The surface this binder covers on its target, a phage tail protein from Burkholderiaceae, consists of a helical stretch, the loop that follows it and the target's N-terminal segment. The binder is a nanobody of 118 residues.

Target sequence: MTNPIFPADPKQDSKYYEVELEDPTLRTNMEGGYVVTRPKHTRKPRRTFKSGCTSITTDQRKVLENFYDLVRGGSVIFDWTDPVTGTVFQVRFKEKISFKYTGVGTAQLWDVTFTLEQA

Starting binder: EVQLVESGGGLVQPGGSLRLSCAASGYTVSDYYNGWYRQAPGKGREFVAAIPRDGYPSYADSVKGRFTISRDNSKNTVYLQMNSLRAEDTAVYYCAAADYSSGRYDYWGQGTQVTVSS

A model of the two together, with the target as the first chain:
């Protein structure tokens, strides 16, 4: 049994790349500025990654849509290569995958962004 | 029970071509995320190509433009056409299938050896 692998094409780039560490204290902002805190897990904090691709074609968008369909959004853990460090992480989609049309005239181009959480 | 059986491997000269077949039973290939992987001696398993249920394929950079994944639904078979073969393509080639209900490659063939040498 093998995790699916995030597609190598289209190539990810640094324009949308961000990494955050999980806040070890869960806080809920309430009306009136009141904060409720909850126990955290004893495990190490996980990473959240933001990444994306610029100026991809509609065909390249189909590759990513088909992968998103396979993993059913955030349901399935997959192997993802961090485009900056080359490290392979086991991740899932945290939120929706987003495609923004950036094409001009007859050129259909997209930017894609997504957020991943370490499994 | 799902079974995947690869065939079509062999010895070929650089620049040559081979066509691998993956005969599937126990499921319908057009309902699955089908793929090809390869493993060279002493190396990890490497993605080669995938064909999702909509039929729009994806490829590893190292094979793009040389390899073509396809399927024949009437024969319940997935193919990998390999052209312009290079020595670095030498590996055991595995077909694999991911069920959309799990999203994982639960099913693997036994592999077929491809050797590219002069």
């Amino acid at each position: 049994m093998t995790n699916p692998i995030f597609p190598a094409d289209p190539k990810q780039d640094s324009k949308y790349y961000e990494v955050e560490l999980e806040d070890p204290t869960l806080r809920t902002n309430m009306e009136g500025g009141y904060v409720v805190t909850r126990p955290k897990h004893t495990r190490k904090p996980r990473r959240t990654f933001k990444s994306g691709c610029t100026s991809i074609t509609t065909d390249q968008r189909k590759v990513l849509e088909n992968f998103y369909d396979l993993v059913r959004g955030g349901s399935v853990i997959f192997d993802w290569t961090d485009p900056v460090t080359g490290t392979v992480f086991q991740v899932r989609f945290k939120e929706k995958i987003s495609f923004k049309y950036t094409g001009v005239g007859t050129a259909q181009l997209w930017d894609v962004t997504f957020t991943l959480e370490q499994a | 029970e799902v079974q995947l059986v690869e065939s079509g491997g062999g010895l070929v000269q650089p620049g040559g071509s081979l066509r691998l077949s993956c005969a599937a039973s126990g499921y319908t290939v057009s309902d699955y995320y089908n793929g090809w992987y390869r493993q060279a001696p002493g190396k990890g398993r490497e993605f080669v190509a995938a064909i999702p249920r909509d039929g729009y394929p994806s490829y590893a950079d190292s094979v793009k433009g040389r390899f073509t994944i396809s399927r024949d639904n009437s024969k319940n078979t997935v193919y990998l056409q390999m052209n312009s073969l290079r020595a670095e393509d030498t590996a055991v080639y595995y077909c694999a299938a991911a069920d959309y209900s799990s999203g994982r490659y639960d099913y693997w063939g036994q592999g077929t050896q491809v050797t590219v040498s002069s």

All structures and binding effects here, however plausible, are computed rather than measured. Residues are numbered sequentially along each chain, not by an antibody scheme. Each candidate is one edit to the parent, the best binder so far.

## Candidate 1: position 56

Q: Does the edit tyrosine 56 to phenylalanine tend to improve or spoil binding?

A: It is predicted to improve it. In CDR2, Tyr56 lies against the target's helix at Asp59, Lys62 and Val63, and hydrogen-bonds to Asp59. Phenylalanine gives up that bond but keeps the packing. The ring seems to be what matters, and the hydroxyl may not repay the cost of shedding its water. This candidate becomes the parent.

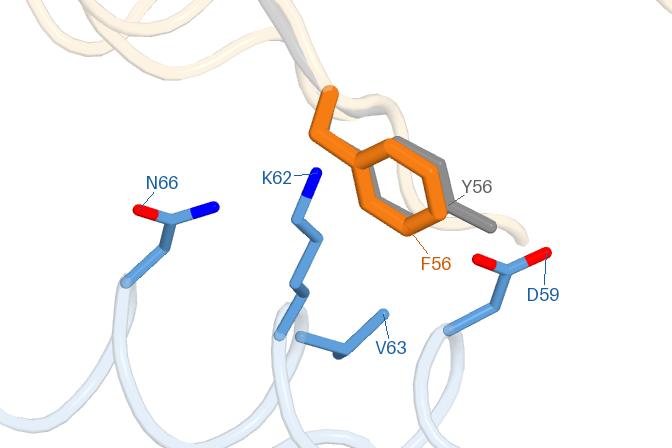
Tyrosine 56 to phenylalanine beside target Asp59, Lys62, Val63 and Asn66, with the old side chain gray, the new one orange and the target blue. Only one of the repeated predictions is pictured each time, with dashes for its possible hydrogen bonds; the text follows the consensus of the predictions, so the two can differ.

## Candidate 2: position 104

Q: What happens to binding with arginine 104 to tyrosine?

A: It is predicted to go up. In the parent, this CDR3 arginine rests on the target's Met1. Tyrosine keeps that contact, extends across target Asn3, Pro4, Val76 and Ile77, and hydrogen-bonds to the backbone of Ile77. The binder's Ser102 also gains a backbone hydrogen bond with target Arg72. A ring with a polar tip probably suits this largely nonpolar patch better than a flexible, charged chain. The new parent carries both Phe56 and Tyr104.

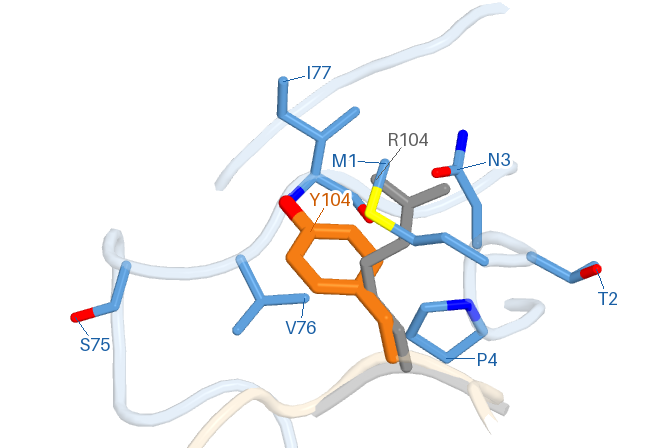
Arginine 104 to tyrosine, with target Met1 to Pro4 and Ser75 to Ile77.

## Candidate 3: position 102

Q: Would serine 102 to methionine be a step backward?

A: Yes, predicted binding worsens sharply. Ser102 in CDR3 has a backbone hydrogen bond with target Arg72, whereas the methionine variant cannot be placed reliably on the target. A longer side chain may disturb the loop shape behind that bond. The edit is dropped.

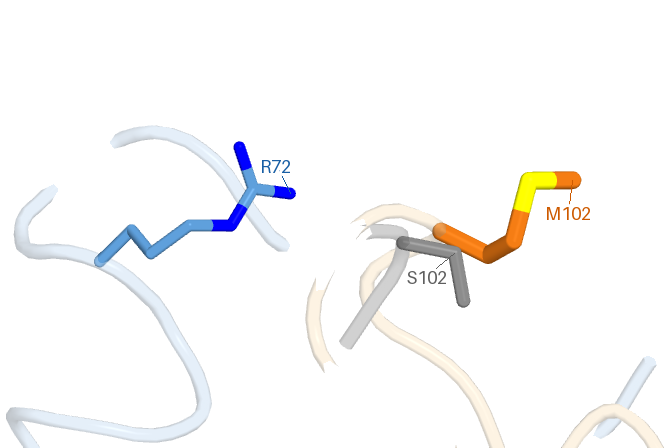
Serine 102 to methionine near target Arg72, overlaid on the parent's pose.

## Candidate 4: position 56

Q: What is the expected outcome of phenylalanine 56 to leucine?

A: Probably much diminished binding. Where Phe56 presses against target Asp59, Lys62 and Val63, leucine only grazes Asp59, Lys62 and Asn66. The parent's salt bridge from binder Asp54 to target Lys62 also disappears. Leucine is hydrophobic too, but its shorter, branched shape apparently cannot cover the helix as a flat ring does. Phe56 stays.

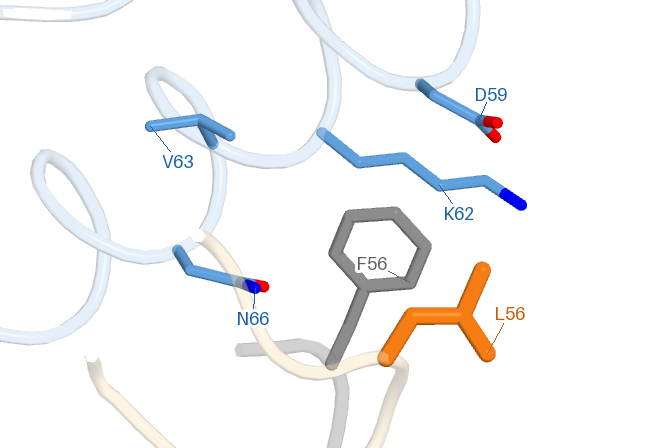
Phenylalanine 56 to leucine, with target Asp59, Lys62, Val63 and Asn66.

## Candidate 5: position 100

Q: What affinity change is expected for tyrosine 100 to glutamate?

A: A large predicted decrease. Tyr100 in CDR3 sits against target Asp69 and Leu70 and makes a backbone hydrogen bond with Arg72. With glutamate, no dependable arrangement emerges. The edit removes the ring and would put a negative charge near target Asp69, and either could hurt. The parent stands.

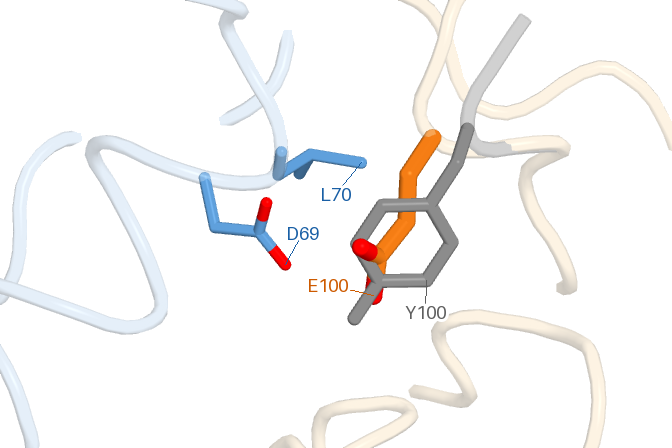
Tyrosine 100 to glutamate on the parent's pose, with target Asp69 and Leu70.

## Candidate 6: position 101

Q: What would you expect from serine 101 to asparagine?

A: Expect roughly unchanged binding. Both residues make the same backbone hydrogen bond with target Arg72, so the side chain at this CDR3 position seems to contribute little. With no clear gain, the parent keeps serine.

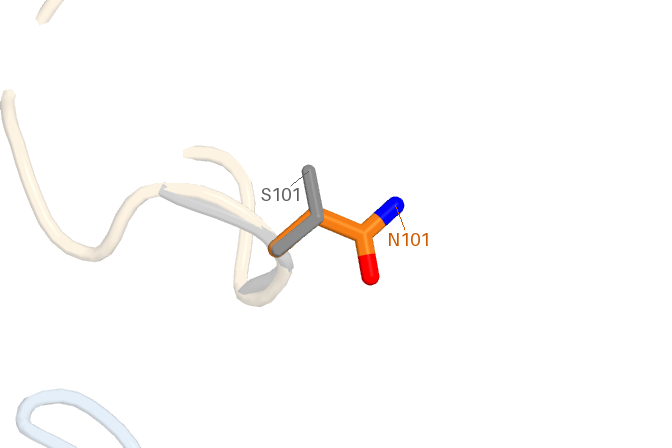
Serine 101 to asparagine, with no target residue near enough to draw.

## Candidate 7: position 102

Q: Does serine 102 to asparagine tend to help or harm binding?

A: It is predicted to harm it badly. The parent's backbone bond to target Arg72 gives way to an uncertain placement of the whole binder. Polar asparagine fares as poorly as nonpolar methionine, which suggests that the loop needs serine's small size here, though the contacts do not settle it. Ser102 stays.

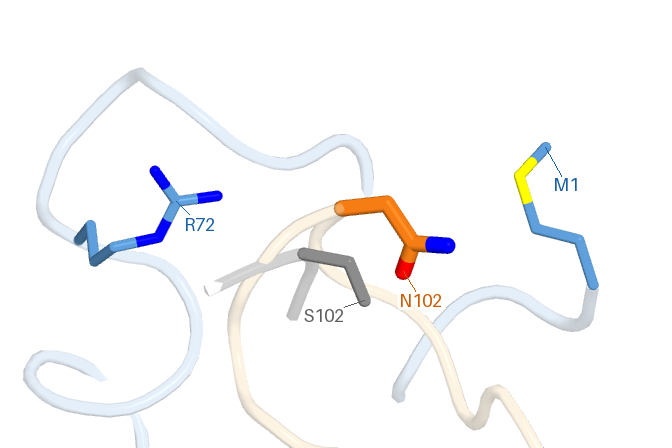
Serine 102 to asparagine on the parent's pose, with target Met1 and Arg72.

## Candidate 8: position 103

Q: What happens to binding with glycine 103 to serine?

A: It likely falls steeply. Gly103 in CDR3 brushes target Pro4, Leu70, Arg72 and Val76, and the serine variant has no trustworthy binding position. There may be no room for a side chain, or the loop may need a backbone bend that glycine adopts most easily. The edit is dropped.

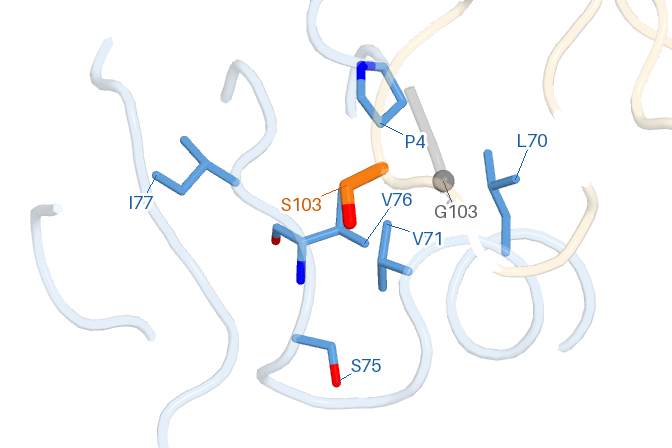
Glycine 103 to serine on the parent's pose, with target Pro4, Leu70, Val71 and Ser75 to Ile77.

## Candidate 9: position 103

Q: Would glycine 103 to lysine set the binder back?

A: Yes, modelled binding is far worse. Glycine's light contacts are again replaced by an unresolved complex. Lysine would bring positive charge near target Arg72, but neutral serine suffers too, so crowding or backbone strain is the likelier shared cause. Gly103 stays.

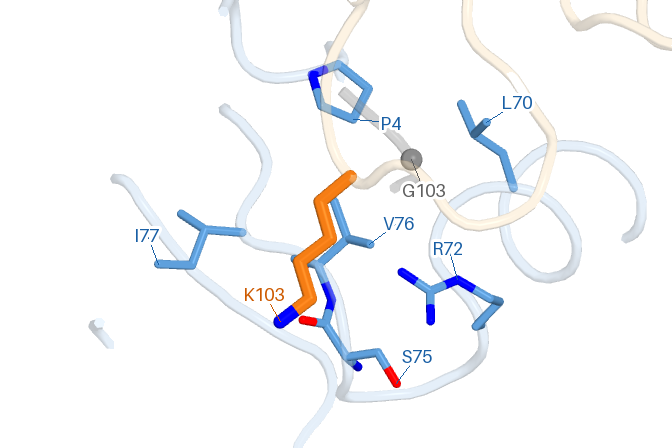
Glycine 103 to lysine on the parent's pose, with target Pro4, Leu70, Arg72 and Ser75 to Ile77.

## Candidate 10: position 100

Q: What is the expected outcome of tyrosine 100 to methionine?

A: Probably far weaker binding. Tyrosine covers target Asp69 and Leu70, while the methionine variant finds no convincing fit. Methionine is uncharged, so charge repulsion cannot be the whole story at this position, and a rigid ring may be needed. The parent is unchanged.

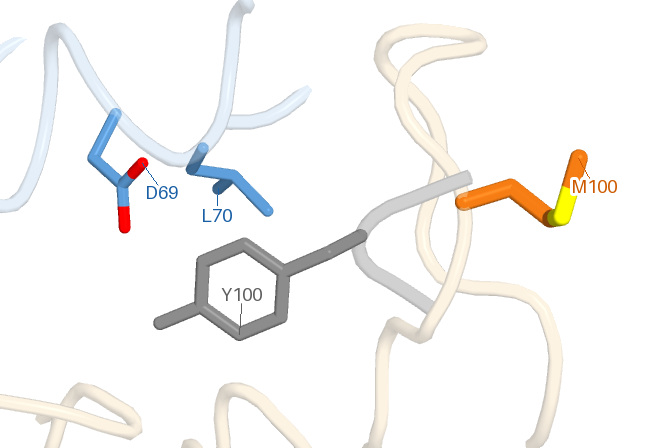
Tyrosine 100 to methionine on the parent's pose, with target Asp69 and Leu70.

## Candidate 11: position 100

Q: What affinity change is expected for tyrosine 100 to arginine?

A: A large decrease is predicted. Arginine could in principle pair with target Asp69, yet no reliable complex replaces the one built around tyrosine. The binder's Arg53 already pairs with that aspartate, and extra charge seems a poor substitute for a ring over target Leu70. Tyr100 stays.

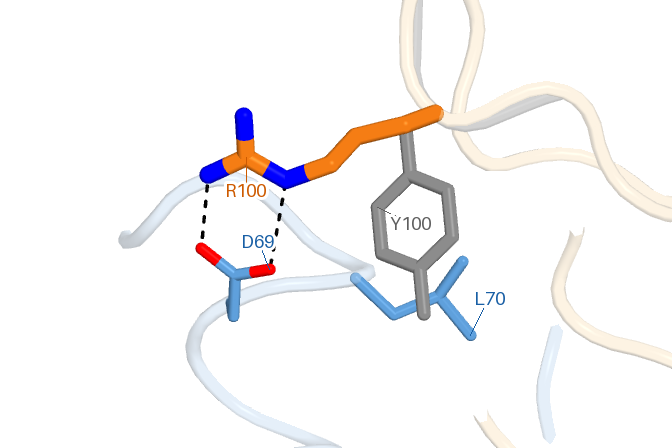
Tyrosine 100 to arginine, with target Asp69 and Leu70.

## Candidate 12: position 56

Q: What would you expect from phenylalanine 56 to tryptophan?

A: Expect much weaker binding. The binder shifts to a different pose, in which Trp56 leaves target Asp59, Lys62 and Val63 and instead lies against Gly86, with a hydrogen bond between their backbones. The double ring is probably too bulky for the original spot. Phe56 stays.

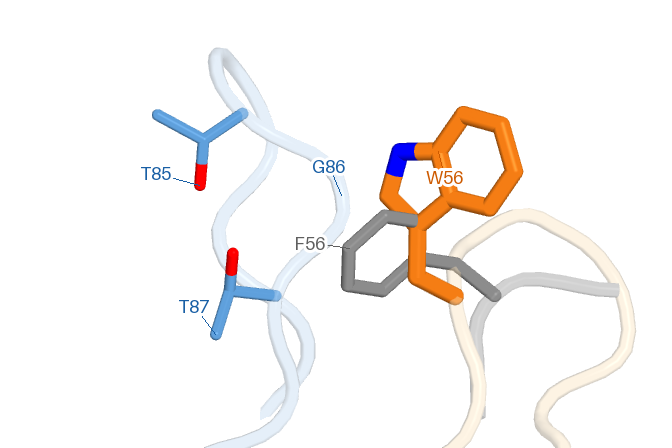
Phenylalanine 56 to tryptophan near target Thr85, Gly86 and Thr87, with the parent overlaid on the new pose.

## Candidate 13: position 104

Q: Does tyrosine 104 to glycine tend to improve or spoil binding?

A: It is predicted to spoil it severely. Glycine has nothing to replace the side chain that spans target Met1, Asn3, Pro4, Val76 and Ile77, and the binder's placement becomes uncertain. Tyr104 appears to anchor CDR3, and it is retained.

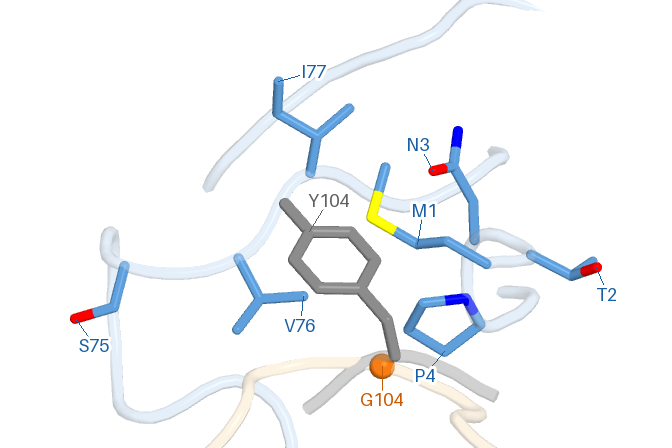
Tyrosine 104 to glycine on the parent's pose, with target Met1 to Pro4 and Ser75 to Ile77.

## Candidate 14: position 57

Q: What happens to binding with proline 57 to glycine?

A: It likely stays put. Pro57 in CDR2 only skims target Val63, and glycine makes no consistent contact. Little is lost, and proline's rigidity seems dispensable here. The parent nevertheless keeps it, as the edit brings no clear gain.

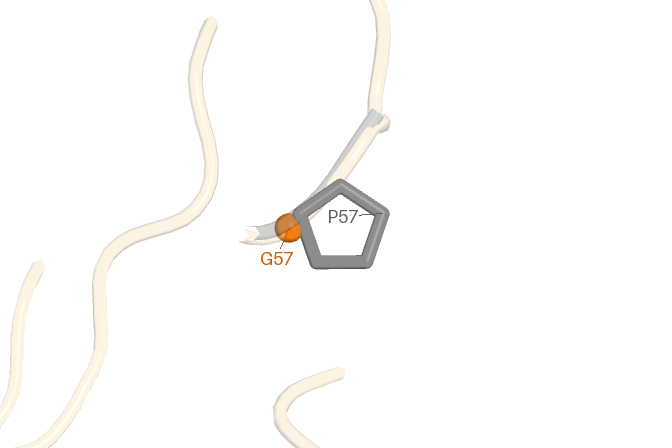
Proline 57 to glycine, with no target residue close enough to show.

## Candidate 15: position 56

Q: Would phenylalanine 56 to alanine be a step backward?

A: Yes, a large one in the prediction. The ring's contacts with target Asp59, Lys62 and Val63 give way to no dependable pose. Taken with tyrosine, leucine and tryptophan, this suggests that the site prefers a single aromatic ring. The edit is dropped.

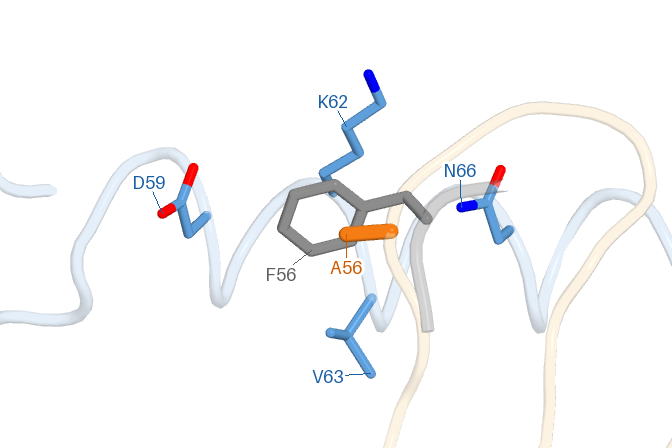
Phenylalanine 56 to alanine on the parent's pose, with target Asp59, Lys62, Val63 and Asn66.

## Candidate 16: position 100

Q: What is the expected outcome of tyrosine 100 to tryptophan?

A: Probably greatly diminished binding. Tryptophan still touches target Asp69 but loses Leu70 and the backbone bond with Arg72. The salt bridge from binder Arg53 to target Asp69 goes as well. Being aromatic is apparently not enough, since the larger ring seems to unsettle its surroundings. Tyr100 stays.

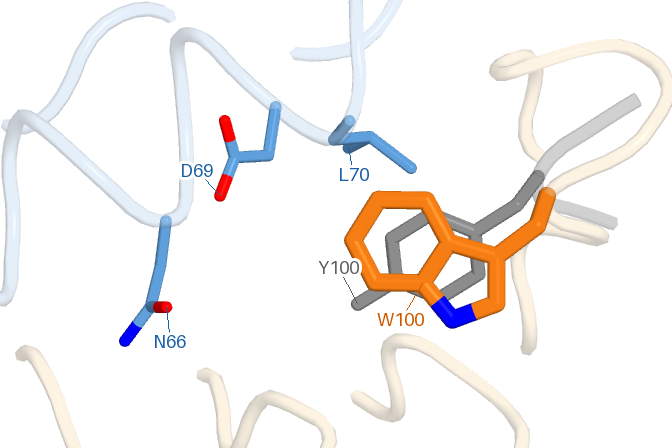
Tyrosine 100 to tryptophan, with target Asn66, Asp69 and Leu70.

## Candidate 17: position 33

Q: What affinity change is expected for tyrosine 33 to glutamine?

A: A steep predicted decrease. Tyr33 in CDR1 leans on target Leu70, whereas the glutamine variant cannot be positioned with confidence. A flexible polar amide is probably a poor cover for that leucine. The edit is dropped.

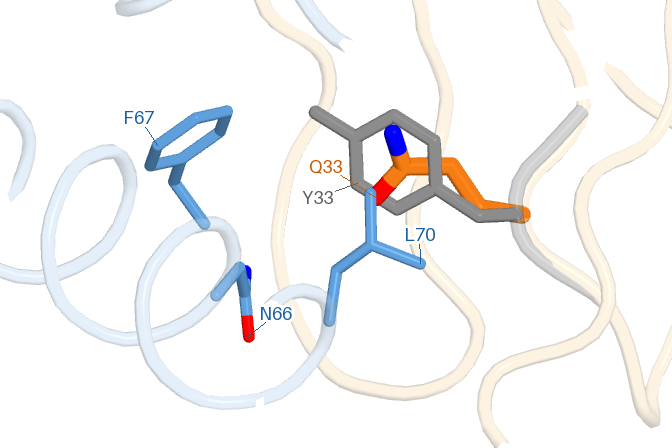
Tyrosine 33 to glutamine on the parent's pose, with target Asn66, Phe67 and Leu70.

## What the target wants

The best design is candidate 2, which combines tyrosine 56 to phenylalanine with arginine 104 to tyrosine. It is predicted to bind far better than the starting binder, although its modelled interface is only moderately certain.

Final binder: EVQLVESGGGLVQPGGSLRLSCAASGYTVSDYYNGWYRQAPGKGREFVAAIPRDGFPSYADSVKGRFTISRDNSKNTVYLQMNSLRAEDTAVYYCAAADYSSGYYDYWGQGTQVTVSS

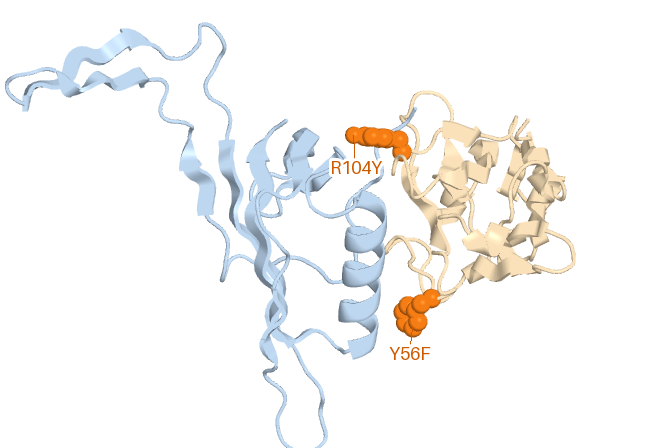
The final complex, with the target pale blue, the binder pale orange and the side chains that differ from the start as orange spheres.

The predictions favor single aromatic rings at four binder positions: Phe56 against target Asp59, Lys62 and Val63; Tyr33 and Tyr100 around target Leu70; and Tyr104 between the target's N-terminus and its Val76 and Ile77. They also favor keeping Ser102 and Gly103 small, where CDR3 runs past target Arg72. Binder positions 57 and 101 each tolerate the one alternative tried.

Salt bridges from binder Arg53, Asp54, Asp61 and Lys64 to target Asp69, Lys62, Lys11 and Asp9, respectively, complete the modelled interface, though none is tested directly. The predictions argue against replacing the key rings with non-aromatic side chains, enlarging binder positions 56 or 100 to tryptophan, and adding bulk at 102 or 103.